Engineer: This site on putative alpha-neurotoxin RjAa16, from Rhopalurus junceus, mixes lysines, arginines and a glutamate with exposed aromatic rings. How can an antibody Fv satisfy both charged and nonpolar surfaces?

The target sequence is: KEGYPVDWGNCKYECMSDAYCKDLCVDRKAKSGYCYKLNWFCYCEGLPDDSPIKTNGHCRPGGRRK

The starting Fv, numbered sequentially along each chain, is: VH: EVQLVQSGAEVKKPGSSVKVSCKASGYTFTDYIMNWVRQAPGQGLEWMGEIDPEDGETFYAQKFQGRVTITADKSTSTAYMELSSLRSEDTAVYYCARDLDPDGDLLFFDYWGQGTTVTVSS VL: DIQMTQSPSSLSASVGDRVTITCRISENVRMQLAWYQQKPGKAPKLLIYAAIILADGVPSRFSGSGSGTDFTLTISSLQPEDFATYYCQHGYRHPLTFGQGTKLEIK

Structure prediction before any mutation:
Amino acid sequence: KEGYPVDWGNCKYECMSDAYCKDLCVDRKAKSGYCYKLNWFCYCEGLPDDSPIKTNGHCRPGGRRK
Amino acid sequence: EVQLVQSGAEVKKPGSSVKVSCKASGYTFTDYIMNWVRQAPGQGLEWMGEIDPEDGETFYAQKFQGRVTITADKSTSTAYMELSSLRSEDTAVYYCARDLDPDGDLLFFDYWGQGTTVTVSS
Amino acid sequence: DIQMTQSPSSLSASVGDRVTITCRISENVRMQLAWYQQKPGKAPKLLIYAAIILADGVPSRFSGSGSGTDFTLTISSLQPEDFATYYCQHGYRHPLTFGQGTKLEIK
């Protein structure tokens, strides 16, 4: 599957380069990734089906929004 | 058409509290974070805090420690900002402003209320 | 808190001029920067977000550039309706902060 990888707080990963996002995505067992220049968040392609990606809810940095 | 309509102007005495309302229409209220920003006469913009209307979670700027309370009523699509222990330097126009990003990852404001003038004087 | 300093604080320009306003920021905010226009007695209006993205309905004469700590708002050919105060705002982390504003006046 493809999508924006998220952290524990349901927050996308900010980026400025494709190389950073490729490394992030490969670390999460995706086939590829890039920095989406229309919002500056990492996008991964070929992720495992159970990998957390952005679907619903707001970003809650560091899980501290509870 | 997205609209944020705020309550009317208020004149308050020092030491009292003010509660400003912001009624949202034209979008799903619980999908977007609501912010409060103020502007003292002749001054710039100052972010006060935010609320996620879905669960009521808030963040406040440290400057307003213990004086600001932001709430939201899902049933009326209305956000509220209450500022207590008012001082003359709290005289300002108070705006509600919607975060543009329904994912909450971008922190920028695409729609603003018309502003509510609060005057604090003895 | 992240400090944001706009330059110039005010300027006078003529219709048709190219206008450049800068925002310097005390920390690297990557691309998390917006520009707003505010006219007297009105709420601010979003012009640019994520440093370079034009907000819906904003004329193409407005553009944003920069990254990190130095950002620029450019108006390529000034129109009568562009006389206003302009603010930058970072969206990098709480608390959110604004620049002090740049007042653009008709010459």
């Amino acid at each position: 599957k493809e999508g924006y990888p998220v952290d524990w707080g349901n927050c996308k990963y900010e980026c400025m380069s494709d190389a950073y996002c490729k490394d992030l995505c490969v670390d999460r067992k995706a086939k590829s990734g890039y920095c989406y220049k229309l919002n500056w968040f990492c996008y991964c392609e070929g992720l495992p089906d159970d990998s957390p990606i952005k679907t619903n809810g707001h970003c809650r940095p560091g899980g501290r929004r509870k | 058409e997205v609209q944020l309509v705020q309550s009317g102007a208020e004149v308050k005495k020092p030491g009292s509290s003010v509660k400003v309302s912001c009624k949202a229409s034209g979008y799903t209220f619980t999908d977007y974070i609501m912010n409060w920003v103020r502007q003292a006469p002749g001054q710039g913009l100052e972010w006060m805090g935010e609320i996620d209307p879905e669960d009521g979670e808030t963040f406040y700027a440290q400057k307003f420690q213990g004086r600001v309370t932001i709430t939201a009523d899902k049933s009326t699509s209305t956000a509220y900002m209450e500022l207590s222990s008012l001082r003359s330097e709290d005289t300002a126009v108070y705006y509600c402003a919607r975060d543009l990003d329904p994912d909450g990852d971008l922190l920028f404001f695409d729609y603003w209320g018309q502003g509510t003038t609060v005057t604090v004087s003895s | 808190d992240i400090q944001m300093t706009q330059s110039p604080s005010s300027l006078s320009a003529s219709v048709g001029d190219r206008v450049t306003i800068t925002c310097r920021i005390s920390e690297n905010v990557r691309m998390q920067l917006a520009w707003y226009q505010q006219k007297p007695g009105k709420a601010p209006k979003l012009l640019i977000y994520a440093a370079i993205i034009l907000a819906d309905g904003v004329p193409s004469r407005f553009s944003g550039s920069g990254s990190g700590t130095d950002f620029t708002l450019t108006i390529s050919s000034l129109q009568p309706e562009d006389f206003a105060t302009y603010y930058c705002q970072h969206g990098y982390r709480h608390p959110l902060t604004f620049g002090q504003g740049t007042k653009l006046e008709i010459k």

Analyst: All structures and binding effects here are computed predictions, not measurements. Initially, the heavy chain faces target K12, F41, K54, H58 and R60, while the light chain covers target E14, M16 and W40.

Engineer: What does light-chain H94->R do?

Analyst: Predicted binding is essentially unchanged, so the starting design remains the current lead. This CDR-L3 histidine hydrogen-bonds to target R64, whereas arginine only grazes target P61. That bond appears dispensable.

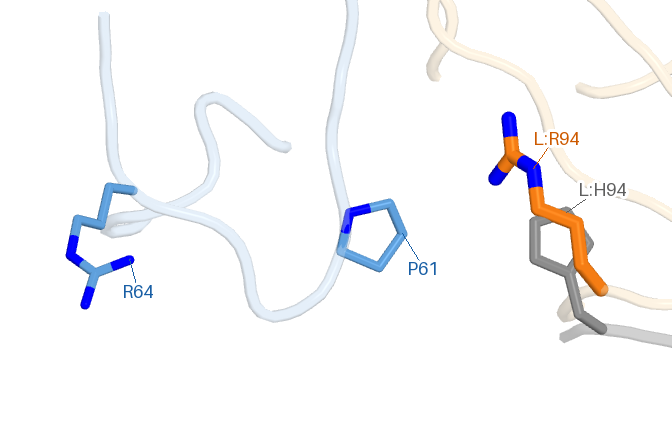
Light-chain H94->R near target P61 and R64, with the old side chain gray, the new one orange and target residues blue. The close-ups each come from a single predicted structure, whose polar contacts are dashed; the text counts only contacts that most of the models share.

Engineer: And heavy-chain T30->Q + light-chain A50->Y?

Analyst: Predicted binding is much weaker, and the pair is dropped. The threonine in CDR-H1 brushes target H58, and the alanine in CDR-L2 brushes target W40. The new design has no reliable placement. Tyrosine might crowd W40, but either replacement could be responsible.

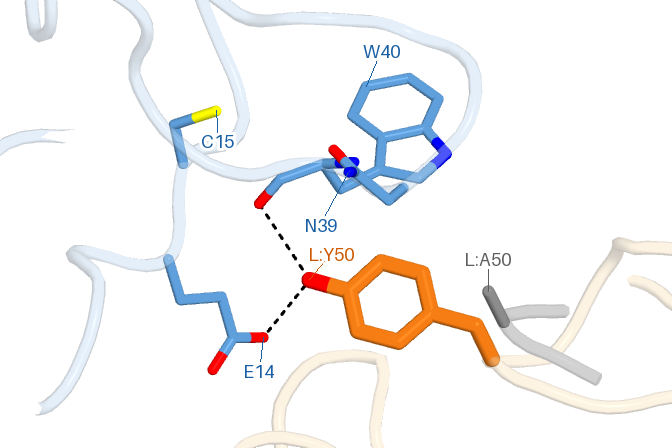
Light-chain A50->Y with target E14, C15, N39 and W40.

Engineer: How does heavy-chain L106->E fare?

Analyst: It is predicted to be severely damaging and is not kept. This CDR-H3 leucine rests against target F41; with glutamate, the complex cannot be modelled confidently. A carboxylate probably pays to shed water beside that nonpolar ring and gains little in return.

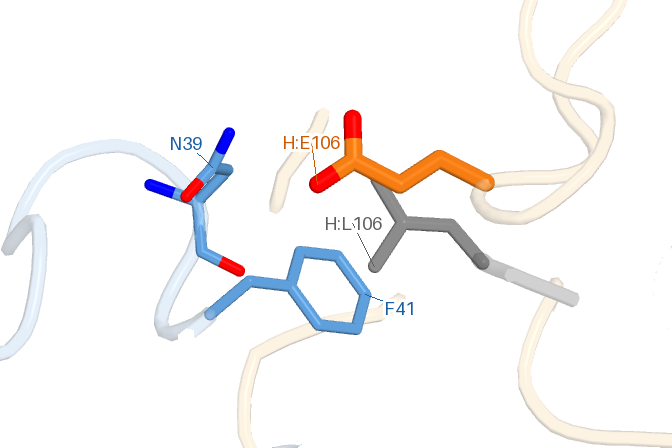
Heavy-chain L106->E with target N39 and F41.

Engineer: What about heavy-chain D105->K + light-chain Y92->W?

Analyst: Predicted binding is sharply reduced, so neither stays. The CDR-H3 aspartate forms a salt bridge with target K54, hydrogen-bonds to the K12 backbone and lies against K12 and F41. The CDR-L3 tyrosine leans on target E14. No dependable binding geometry emerges afterward. Placing lysine among target lysines plausibly causes repulsion, though tryptophan may contribute.

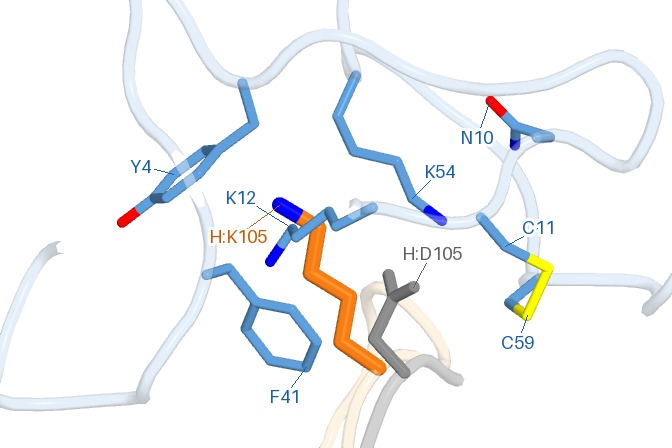
Heavy-chain D105->K, laid onto the earlier design's pose, with target residues including K12, F41 and K54.

Engineer: What happens with light-chain A50->P?

Analyst: Predicted binding is improved, making this the current lead. Where alanine hardly reaches target W40, proline sits against both N39 and W40. Its compact ring probably fills a small gap and may also steady the loop.

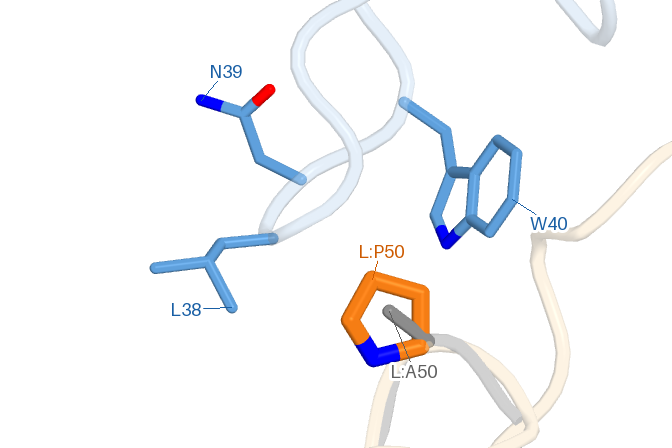
Light-chain A50->P with target L38, N39 and W40.

Engineer: And heavy-chain Y32->N + heavy-chain D52->H?

Analyst: Predicted binding is stronger, and both join the current lead. In CDR-H1, position 32 only skims target H58 before and after. In CDR-H2, histidine retains aspartate's hydrogen bond to H58 and its packing against H58 and R60, but trades the R60 salt bridge for a hydrogen bond. Heavy-chain E57 stops packing against R60. Histidine may fit these flat side chains well, but neither replacement can be credited separately.

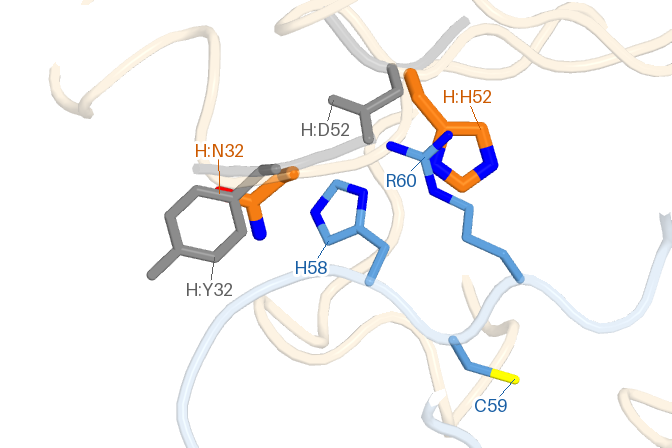
Heavy-chain D52->H + heavy-chain Y32->N with target H58, C59 and R60.

Engineer: What comes of heavy-chain H52->L + heavy-chain D105->F?

Analyst: The combination is predicted to be highly damaging and is discarded, with no trustworthy arrangement of the complex. Leucine cannot make histidine's hydrogen bonds to target H58 and R60, nor can phenylalanine make aspartate's salt bridges to target K12 and K54. Either loss could explain it.

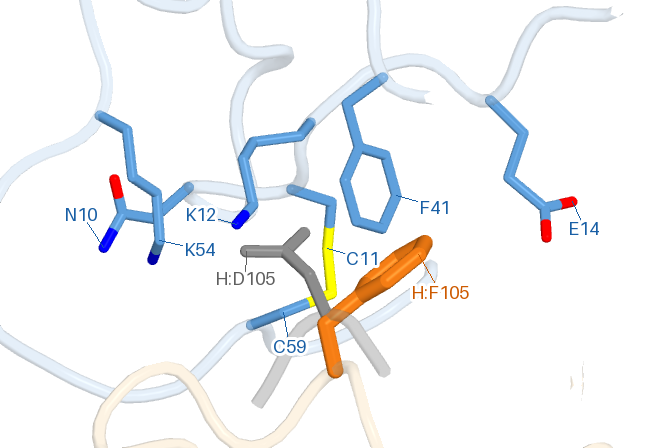
Heavy-chain D105->F with target residues including K12, F41 and K54.

Engineer: How about light-chain P50->L?

Analyst: Predicted binding is greatly reduced, so proline stays. Proline contacts target N39 and W40, but leucine meets E14 as the antibody shifts. Light-chain R30 and M31 gain bonds to E14, although R30 also approaches the like-charged target R64. Heavy-chain D31 and I33 lose their contacts with target H58, and heavy-chain H52 loses its hydrogen bond to R60. Together with the tyrosine design, this suggests limited room at position 50.

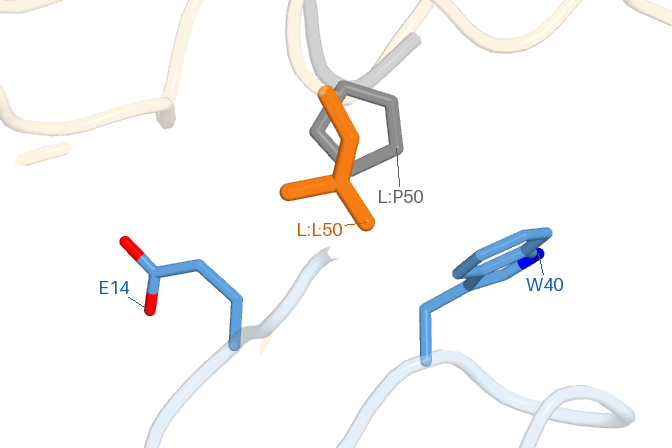
Light-chain P50->L, with the old binder laid onto the new pose, beside target E14 and W40.

Engineer: And heavy-chain D55->T + heavy-chain E57->M?

Analyst: Predicted binding is weaker, and the current lead stands. Both CDR-H2 acids form salt bridges with target R60. Threonine makes no lasting contact, while methionine and heavy-chain F59 settle against target P61. Heavy-chain H52 also lets go of R60, and heavy-chain D103 stops packing against target K12. The nonpolar gains apparently cannot compensate for losing both acids.

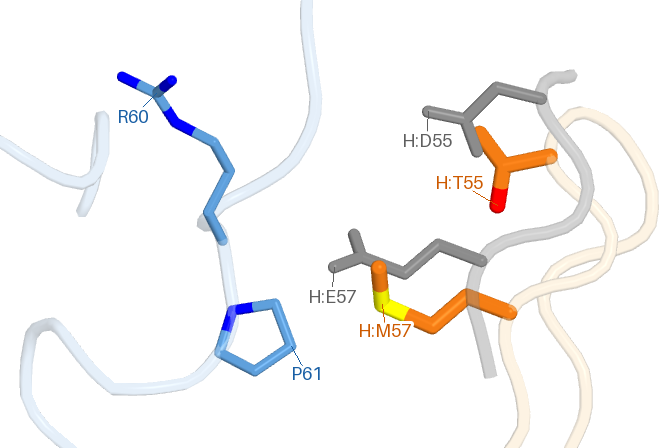
Heavy-chain D55->T + heavy-chain E57->M with target R60 and P61.

Engineer: What does light-chain Y92->L do?

Analyst: It is predicted to be tolerated, without displacing the current lead. Leucine has less contact with target E14 than tyrosine does, while light-chain R30 regains a salt bridge to E14, possibly offsetting the loss.

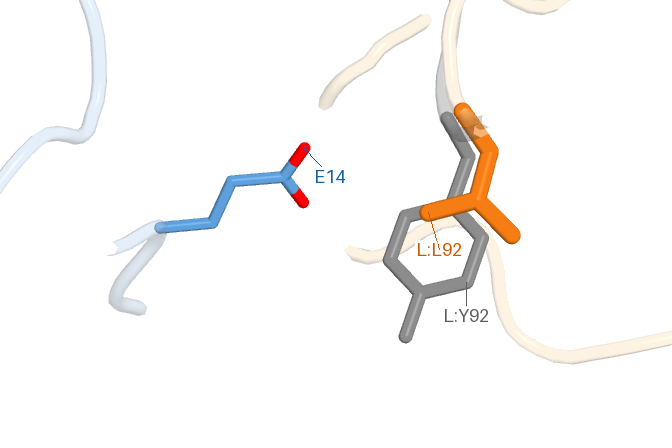
Light-chain Y92->L with target E14.

Engineer: And light-chain R30->Y?

Analyst: This is predicted to be advantageous and becomes the current lead. In CDR-L1, arginine lies against target M16, whereas tyrosine spans E14, C15 and M16. Light-chain Q32 gains a hydrogen bond to the target N39 backbone and light-chain H94 contacts target P61, although heavy-chain H52 loses its hydrogen bond to R60. A broad ring seems to cover this patch better than a flexible, charged side chain.

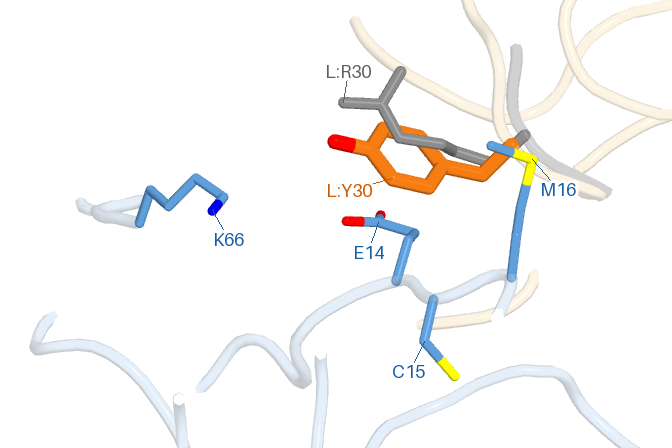
Light-chain R30->Y with target E14, C15, M16 and K66.

Engineer: What about light-chain Y92->L in this background?

Analyst: Predicted binding is about the same, so tyrosine stays. Both residues lie against target E14, but the backbone hydrogen bond from position 92 to target R64 disappears. Again, a bond to R64 seems optional.

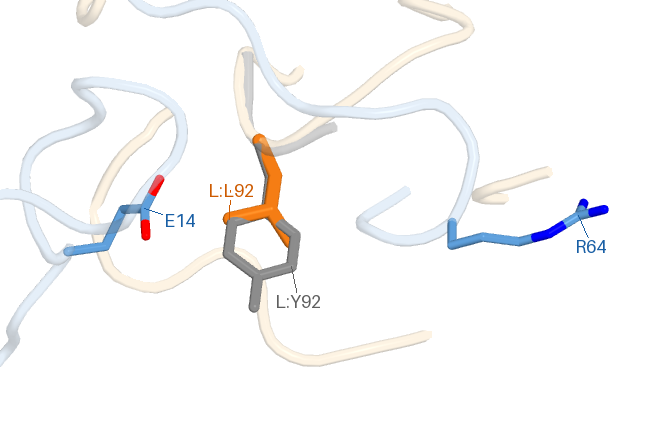
Light-chain Y92->L with target E14 and R64.

Engineer: How does light-chain I53->K fare?

Analyst: Predicted binding is effectively unchanged, and it is not adopted. This CDR-L2 isoleucine now only grazes target K37 and L38, and lysine grazes just L38. At the interface edge, the charge can probably remain in water.

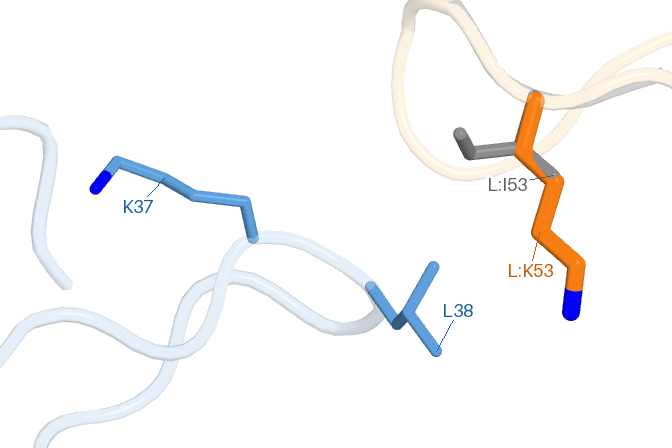
Light-chain I53->K with target K37 and L38.

Engineer: And light-chain A55->E + light-chain Y92->L?

Analyst: The pair is predicted to be tolerated, leaving the current lead in place. Position 55 in CDR-L2 has no persistent target contact with either side chain. Leucine again preserves contact with target E14 while the backbone bond to R64 is lost.

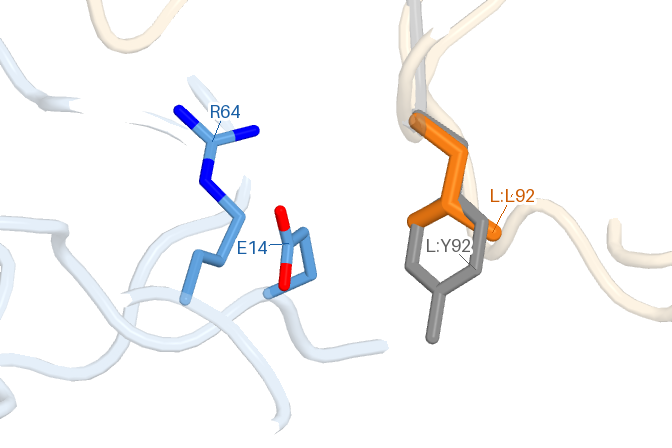
Light-chain Y92->L with target E14 and R64.

Engineer: What happens with heavy-chain F59->L?

Analyst: Predicted binding stays similar, and phenylalanine is retained. Its ring in CDR-H2 rests on target P61, while leucine makes no consistent contact. That packing appears to contribute little.

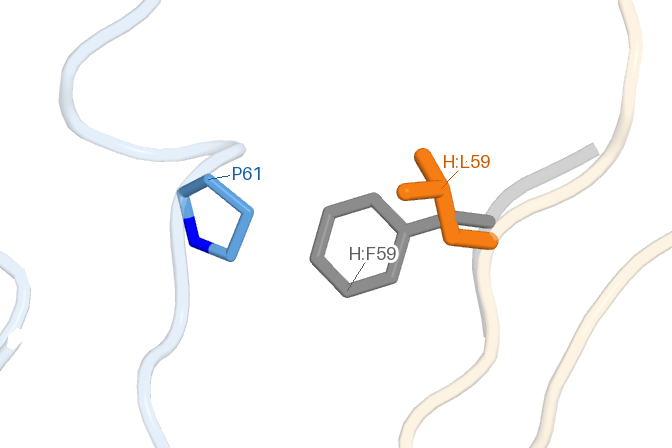
Heavy-chain F59->L with target P61.

Engineer: Which design is best overall?

Analyst: The one carrying heavy-chain Y32->N + heavy-chain D52->H + light-chain R30->Y + light-chain A50->P. Its predicted binding is much stronger than the starting design's, and its interface is modelled confidently.

Its sequence is: VH: EVQLVQSGAEVKKPGSSVKVSCKASGYTFTDNIMNWVRQAPGQGLEWMGEIHPEDGETFYAQKFQGRVTITADKSTSTAYMELSSLRSEDTAVYYCARDLDPDGDLLFFDYWGQGTTVTVSS VL: DIQMTQSPSSLSASVGDRVTITCRISENVYMQLAWYQQKPGKAPKLLIYPAIILADGVPSRFSGSGSGTDFTLTISSLQPEDFATYYCQHGYRHPLTFGQGTKLEIK

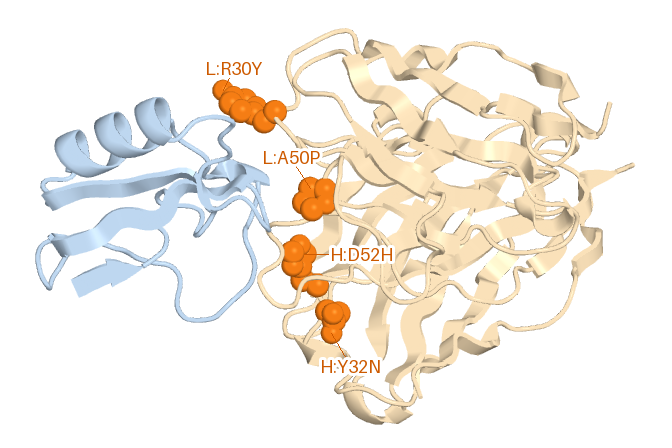
The final complex, with the target pale blue, the binder pale orange and side chains differing from the start as orange spheres.

Engineer: So what does this target want from a binder?

Analyst: The predictions favor heavy-chain acids facing its positive charges: D103 and D105 at target K12 and K54, and D55 and E57 at target R60. That evidence comes from contacts and paired replacements, with D103 never varied. They also favor nonpolar heavy-chain L106 against target F41, and heavy-chain H52, accompanied by N32, beside target H58.

On the light chain, they favor compact P50 against target N39 and W40, and aromatic Y30 across target E14 to M16. Light-chain positions 53, 55, 92 and 94 and heavy-chain 59 accept some variation. The predictions argue against a carboxylate beside target F41, bulk at light-chain 50, and stripping away the acids that face the target's lysines and R60.